Designing a minibinder against a Sphingomonas Tlde1 domain

The target was a Tlde1 domain-containing protein from an unclassified Sphingomonas, possibly represented here by a single domain.

Target sequence: MLLIQYYRRSGGLFLQQSDAKLPLGRGYSGTGSGRNNPDLSGVRNVGPIPSGRWLMRADVAASARFAKPVIGLEPLAGTATFGRSGFLVHGDNAAGDASRGCIVLSRGLRQVLSGLIAEGHDVLTVV

Starting binder, 64 residues: DDDFDEDNYVTFEVEDPDGNKYVFRMPKSNPEMIRIALKVFKTLSETGELAKFLKELKELEKKQ

Co-folded model of the target and the binder:
């Protein structure tokens, strides 16, 4: 019913339900030539998170490096991962280069996602 | 000033800390999205990101 969308090329995060769409903000995924470049989603440690459906998991315990909240991302059936794993939604660093494929979002946007997960809206569609 | 179908839409007006106003319209047929939008505004206000969020919305309106 509620669609949560992350667009790799723009970094845009959106909510959509029927004919209502709400832009939430922008992030990034990937590094160097792969930053926000969907053509490189198959390239480990370079390209953005692969397109598809991802289950969001709140309260990831292994996130000592990142300010909370940190959201885990598990691929749903049919999502091609190209052998890549360990995807998270986490915060940025001072240099603005905190991703090798994880989705980097602001603290407020991560808190918005955490609230949606708590309400049972736990699927992220990466486009 | 418009033929907007107010029977089927809810209009929001949100002001950022710089005094800029943004108008959003959402269908009344989608009360869940209306509720979610209000929670988003509250969350981003609490984290200090409301101004950034409203600026992004203004930029997206220009691209229409």
């Amino acid at each position: 019913m509620l669609l949560i969308q992350y667009y790799r090329r723009s970094g845009g995060l959106f909510l959509q339900q029927s004919d209502a769409k709400l832009p939430l903000g922008r992030g990034y995924s990937g590094t160097g030539s792969g930053r926000n470049n969907p053509d490189l989603s198959g390239v480990r440690n370079v390209g953005p998170i692969p397109s598809g459906r991802w289950l969001m998991r709140a309260d990831v315990a292994a996130s000592a490096r990142f300010a909370k909240p940190v959201i885990g991302l598990e691929p749903l059936a049919g999502t091609a991962t190209f052998g890549r794993s360990g995807f998270l939604v986490h915060g940025d660093n001072a240099a603005g280069d905190a991703s090798r494929g994880c989705i980097v979002l602001s603290r407020g946007l991560r808190q918005v996602l955490s609230g949606l997960i708590a309400e049972g809206h736990d699927v992220l569609t990466v486009v | 000033d418009d033929d907007f179908d107010e029977d089927n839409y809810v209009t929001f007006e949100v002001e950022d800390p710089d005094g800029n106003k943004y108008v959003f319209r959402m269908p009344k047929s989608n009360p869940e999205m209306i509720r979610i939008a209000l929670k988003v505004f509250k969350t981003l206000s609490e984290t200090g990101e409301l101004a950034k969020f409203l600026k992004e919305l203004k930029e997206l309106e220009k691209k229409q």

The target site combined a helix, running from Arg107 to Glu119, with neighboring strands bearing Phe14, Leu15, Gln17 and Ala20 through Arg26. The binder met it mainly with two helices. All structures and binding effects below were computed, and none was tested experimentally. Each variant was built from the parent sequence, meaning the best design up to that point.

1. The first variant combined Glu32 to Lys, Glu49 to Ile and Glu56 to Asp. Relative to the parent sequence, predicted affinity was sharply lowered. Binder Glu32 had touched target Gln17 near the like-charged Glu119, Glu49 had hydrogen-bonded to target Ser106 and the Gly108 backbone, and Glu56 had formed a salt bridge with target Arg26. The variant could not be reliably placed on the target. Isoleucine cannot make those side-chain hydrogen bonds, which was one possible cause.

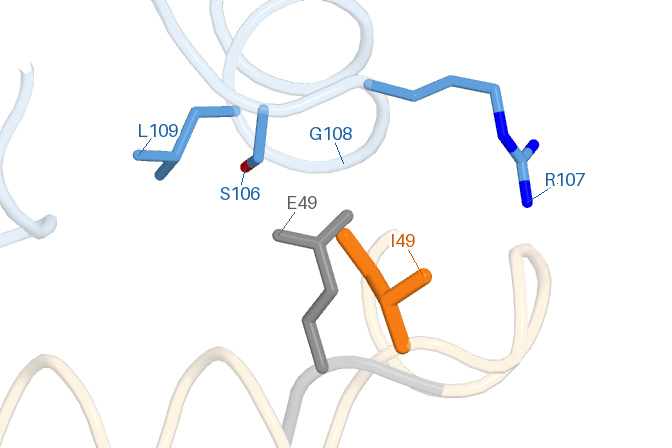
Binder Glu49 to Ile near target Ser106, Arg107, Gly108 and Leu109, with the old side chain gray, the new one orange and target residues blue. Throughout, dashed lines are the polar contacts of just the one model drawn; the text follows the consensus of the predictions, so the two can differ.

2. Next came Leu44 to Ile, Leu57 to Lys and Leu60 to Phe. The prediction was reduced binding. In the binder's first helix, Ile44 kept target Gly108 and Val112 and added Leu109. In the second, Lys57 traded target Pro23 for Leu22, while Phe60 kept Pro23 and added Phe14. A charge beside nonpolar residues may have been costly, but the mutations were not separated.

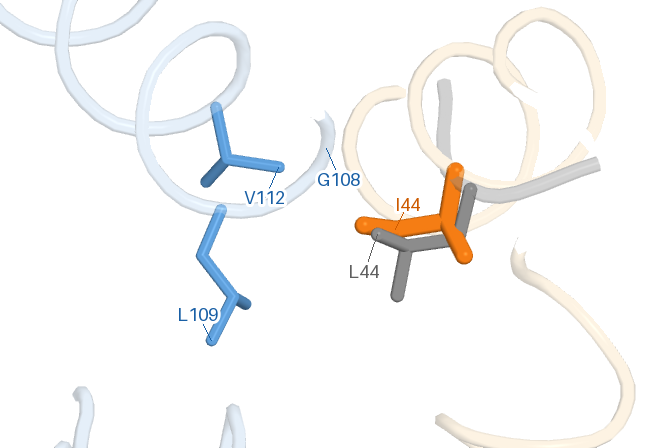
Binder Leu44 to Ile beside target Gly108, Leu109 and Val112.

3. The modeled affinity of the Asn30 to Leu and Thr47 to Asn variant came out about even with the parent's. Binder loop residue 30 gave up its hydrogen bonds to target Gln17 and its contact with Ala20, though it still touched Gln17. Asn47 kept target Gly108 and gained hydrogen bonds to Arg107 and Gln111. Gains and losses may have canceled.

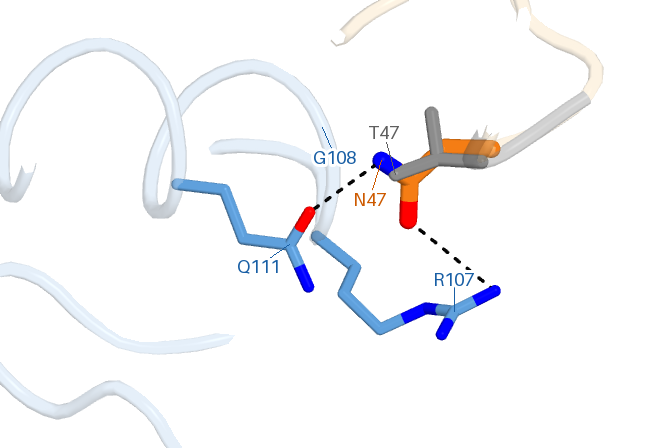
Binder Thr47 to Asn beside target Arg107, Gly108 and Gln111.

4. With Glu56 to Gln alone, predicted affinity was neither clearly raised nor lowered. The salt bridge to target Arg26 disappeared, and the neutral amide only grazed Gly25 and Arg26. That charge pair apparently contributed little.

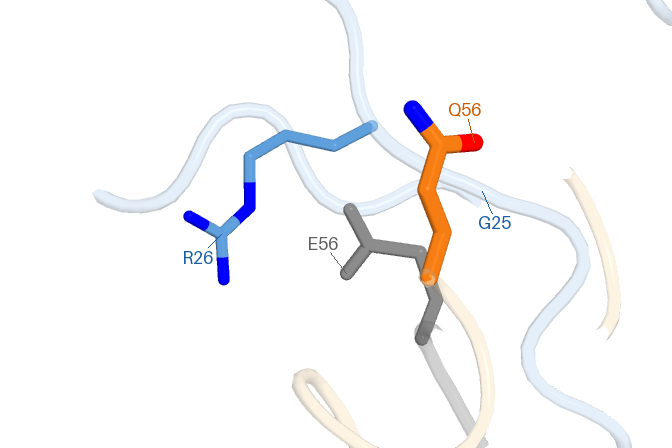
Binder Glu56 to Gln near target Gly25 and Arg26.

5. For Glu49 to Gly, the prediction was weaker binding. Glycine lost the hydrogen bonds to target Ser106 and the Gly108 backbone and made no lasting contact. A carboxylate suits the start of a helix, where backbone NH groups lack partners, so the glutamate probably served as an anchor there.

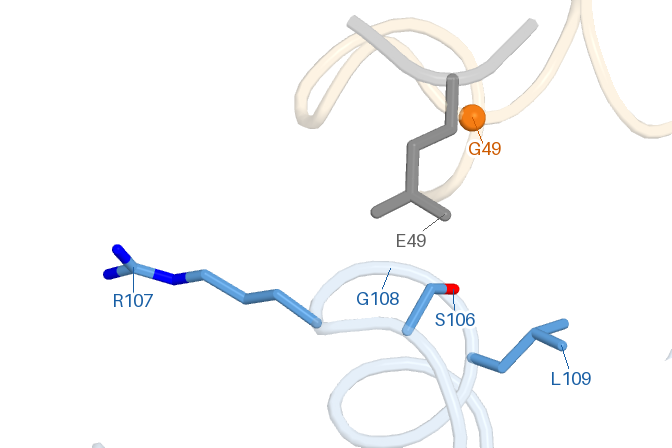
Binder Glu49 to Gly near target Ser106 through Leu109.

6. Set against the parent, the Leu60 to Phe variant came out ahead in computed affinity. Leucine had reached only target Pro23, whereas the ring also lay against Phe14 and Lys21, apparently covering this strand surface better. This pointed to Ile44 or Lys57 as the liability in variant 2. The Phe60 design became the parent sequence.

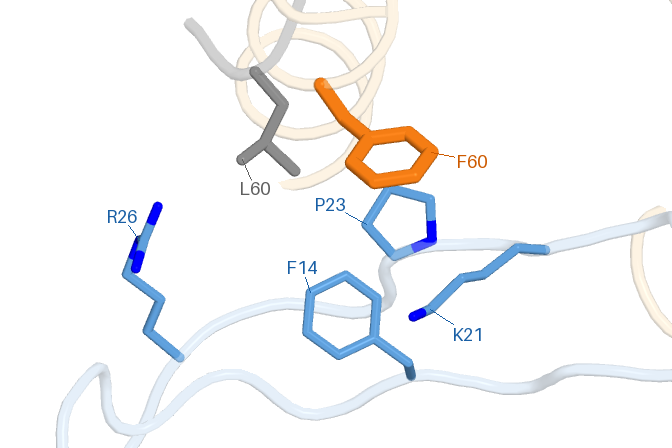
Binder Leu60 to Phe with target Phe14, Lys21, Pro23 and Arg26.

7. When Arg35 to Asn was paired with Phe60 to Ile, predicted affinity was lowered. Binder residue 35 lost its salt bridge to target Glu119, and Ile60 retained only Pro23, leaving Phe14 and Lys21. The second loss fitted the advantage of a ring seen in variant 6, although either mutation could have contributed.

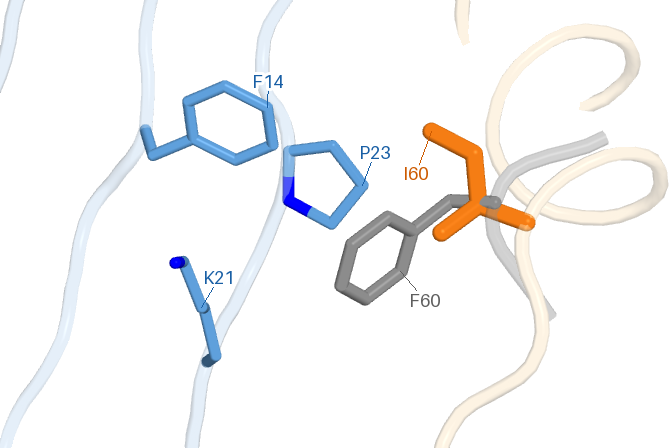
Binder Phe60 to Ile near target Phe14, Lys21 and Pro23.

8. Lys39 to Met was predicted to do little to binding. In the binder's first helix, a salt bridge to target Glu119 gave way to nonpolar contact with Leu116. The exchange appeared roughly equal, and the parent kept its lysine.

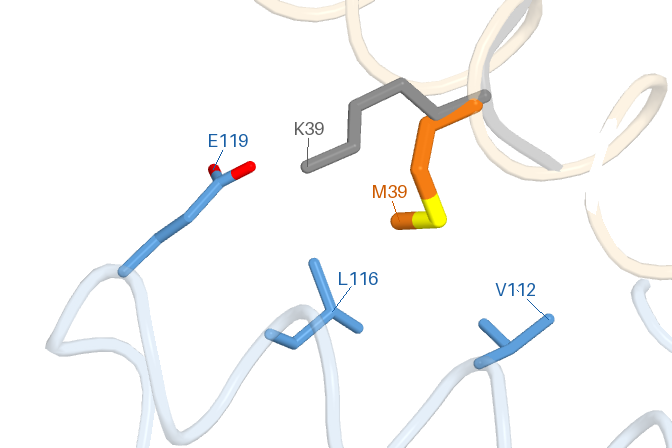
Binder Lys39 to Met near target Val112, Leu116 and Glu119.

9. The variant carrying Leu44 to Pro, Thr47 to Tyr and Glu49 to Ala fell far behind in modeled affinity. No dependable binding geometry emerged. The original binder residues had clustered around target Gly108, with Leu44 also touching Val112 and Thr47 touching Arg107. Proline may have disrupted the binder helix, and alanine could not supply the hydrogen bonds of Glu49.

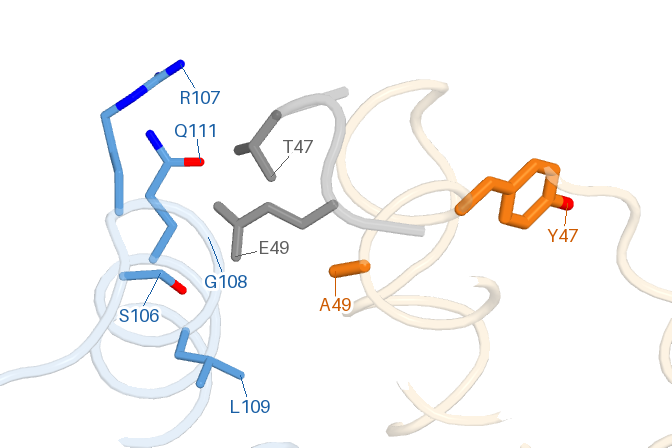
Binder Thr47 to Tyr and Glu49 to Ala, laid onto the earlier design's pose, near target Ser106 through Leu109 and Gln111.

10. With Glu32 to Leu, Thr43 to Ile and Phe60 to Tyr, predicted affinity was raised. Leu32 still touched target Gln17 but no longer put a negative charge near Glu119. Ile43 added target Gly108 to its contacts with Gln111 and Val112, while Tyr60 kept Phe14 and Pro23 but lost Lys21. Less repulsion and fuller nonpolar packing were both plausible reasons. All three mutations were carried forward.

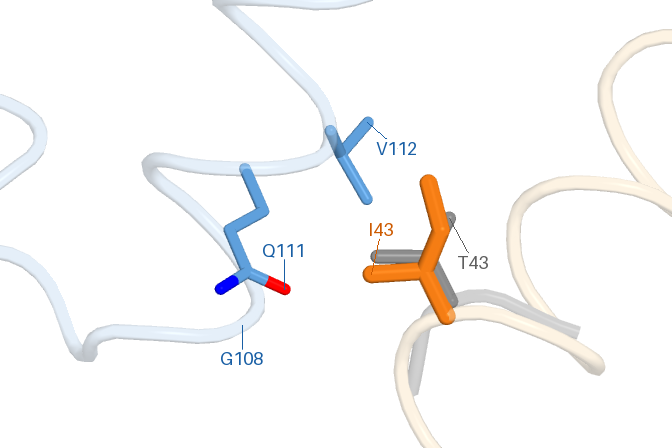
Binder Thr43 to Ile beside target Gly108, Gln111 and Val112.

11. Leu32 to Glu was then combined with Val40 to Ile. The prediction was reduced binding. Glu32 again sat close to target Glu119, and Ile40 kept target Val112 but lost Leu24. Renewed repulsion would fit variant 10, though a poorer fit at binder position 40 could also explain the result.

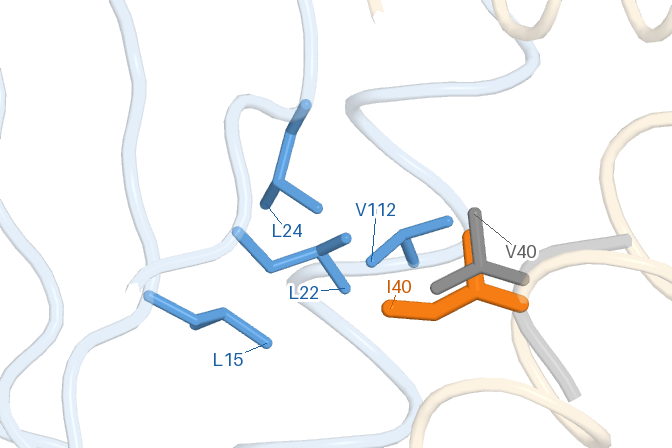
Binder Val40 to Ile among target Leu15, Leu22, Leu24 and Val112.

12. The computed affinity of the Val40 to Trp, Leu44 to His and Glu49 to Gln variant came out far behind the parent's. Its position on the target was uncertain. Binder Val40 had fitted against target Leu24 and Val112, where tryptophan may have been too large. The variant also put a polar ring where Leu44 had met target Gly108 and removed the charge of Glu49.

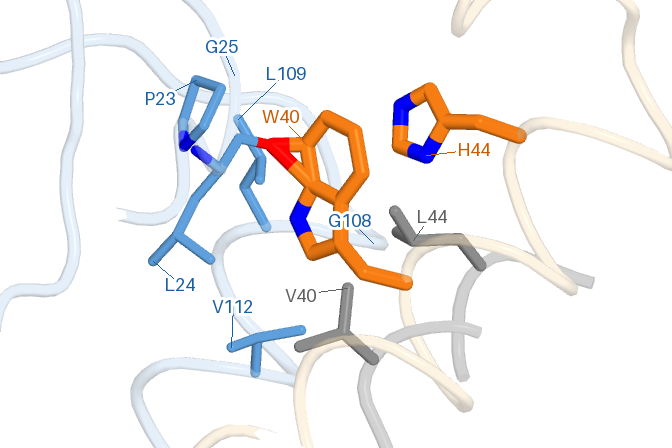
Binder Val40 to Trp and Leu44 to His near target Pro23, Leu24, Gly25, Gly108, Leu109 and Val112.

13. When Lys39 to Met was joined by Phe41 to Ile, predicted affinity rose. Met39 exchanged the salt bridge to target Glu119 for contact with Gly115 and Leu116, and binder Phe53 gained target Leu22. Residue 41 had no persistent target contact in either form. Since Met39 alone had been neutral in an earlier parent, the contacts did not fully explain the gain. Both mutations were kept.

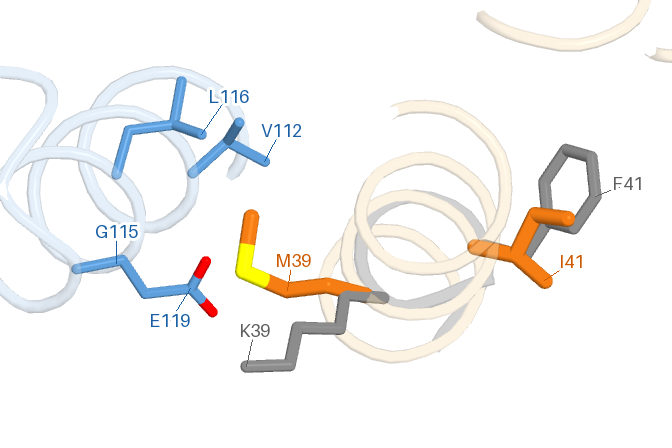
Binder Lys39 to Met and Phe41 to Ile, with target Val112, Gly115, Leu116 and Glu119.

14. For Asn30 to Leu, Ala37 to Val and Glu49 to Ser, the prediction was much weaker binding. Asn30 had by now only skimmed the target, and Leu30 rested on target Gln17. Residue 37 only brushed target Leu22 before and after. Ser49 lost the hydrogen bonds to target Ser106 and Gly108, probably being too short, which echoed variant 5 without accounting for the size of the drop.

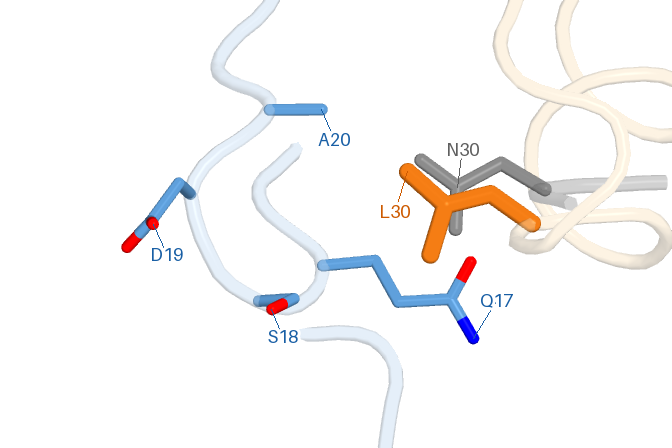
Binder Asn30 to Leu near target Gln17, Ser18, Asp19 and Ala20.

15. The variant with Asn30 to Glu, Leu57 to Val and Glu61 to Asn came out ahead in modeled affinity. Glu30 lay against target Gln17 and hydrogen-bonded to Ser18, possibly securing the binder loop. Val57 kept target Pro23 but released Leu22, and residue 61 made no stable contact before or after. The three became part of the parent sequence, their separate contributions unknown.

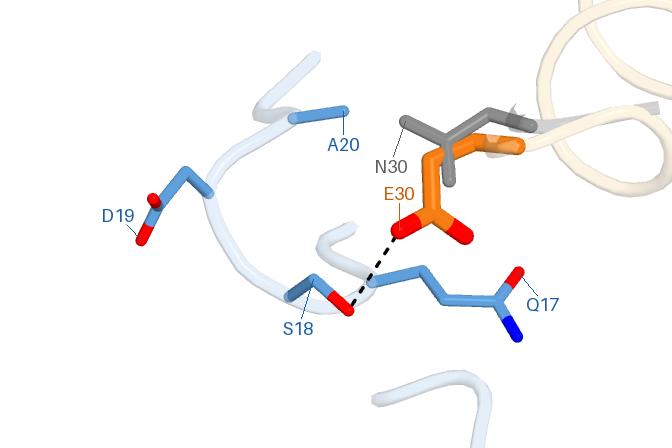
Binder Asn30 to Glu near target Gln17, Ser18, Asp19 and Ala20.

16. With Pro31 to Ile, Met33 to Leu and Ile36 to Ala, predicted affinity was lowered. Ile31 made only glancing contact with target Gln17, where proline had made none. Leu33 added target Leu2, Leu22 and a backbone hydrogen bond to Gln17, but Ala36 largely withdrew from Leu2 and Leu116. Binder Met26, Pro27 and Glu30 also lost interactions. These losses seemingly outweighed the gains.

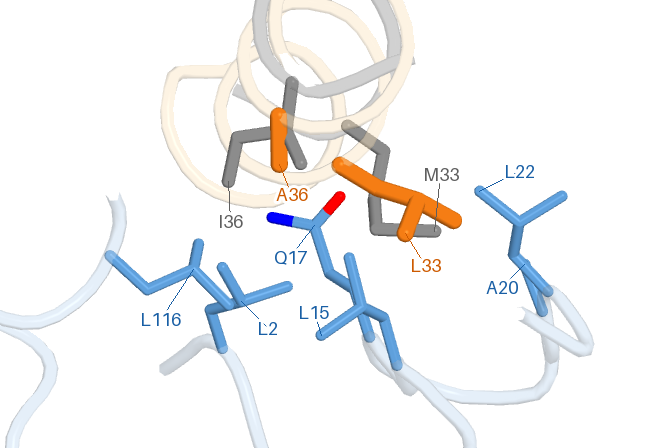
Binder Met33 to Leu and Ile36 to Ala among target Leu2, Leu15, Gln17, Ala20, Leu22 and Leu116.

17. Met33 to Leu together with Thr47 to Val was predicted to reduce binding. This time Leu33 kept target Gln17 and Ala20 but lost Leu15, and Val47 loosened threonine's contact with target Arg107 and Gly108. Binder Ile36 and Leu44 lost target Leu2 and Leu109, respectively. Packing appeared to slacken at both ends of the binder's first helix.

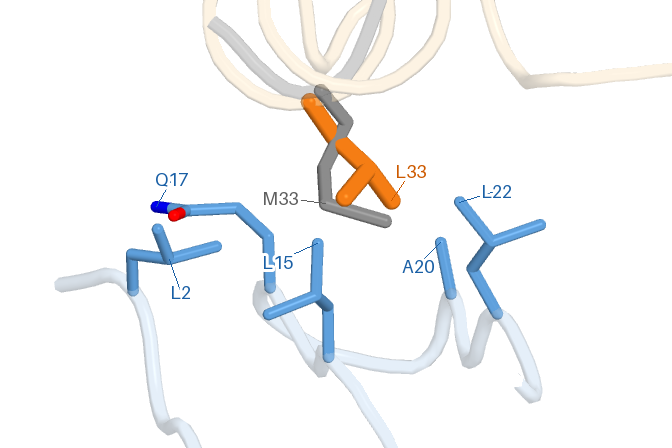
Binder Met33 to Leu among target Leu2, Leu15, Gln17, Ala20 and Leu22.

Variant 15 was the best overall, with a confidently modeled interface and far stronger predicted binding than the start. It differed from the start at Glu30, Leu32, Met39, Ile41, Ile43, Val57, Tyr60 and Asn61.

Final sequence: DDDFDEDNYVTFEVEDPDGNKYVFRMPKSEPLMIRIALMVIKILSETGELAKFLKEVKEYNKKQ

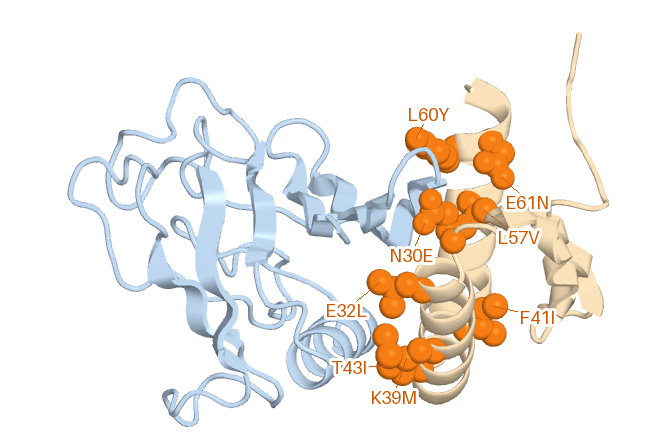
The final complex, with the target pale blue, the binder pale orange and side chains that differ from the start as orange spheres.

The predictions favored a mostly nonpolar face on the binder's first helix: Met33 against target Leu15, Ile36 against Leu2 and Leu116, Met39 against Gly115 and Leu116, a compact Val40 between Leu24 and Val112, and Ile43 and Leu44 along the target helix. Most of this evidence came from combined mutations. Single mutations supported two features directly, an aromatic ring at binder position 60 against target Phe14 and Pro23, and Glu49 hydrogen-bonding to target Ser106 and Gly108. At the margins, the best design kept Arg35 paired with target Glu119 and gained a hydrogen bond from Glu30 to target Ser18, while the salt bridges from binder positions 39 and 56 seemed dispensable.

Above all, the predictions argued against replacing Glu49, since every variant that did so fell behind. More tentatively, they disfavored an acid at binder position 32 near target Glu119, extra bulk at 40, proline or histidine at 44, leucine at 33 and a very small side chain at 36.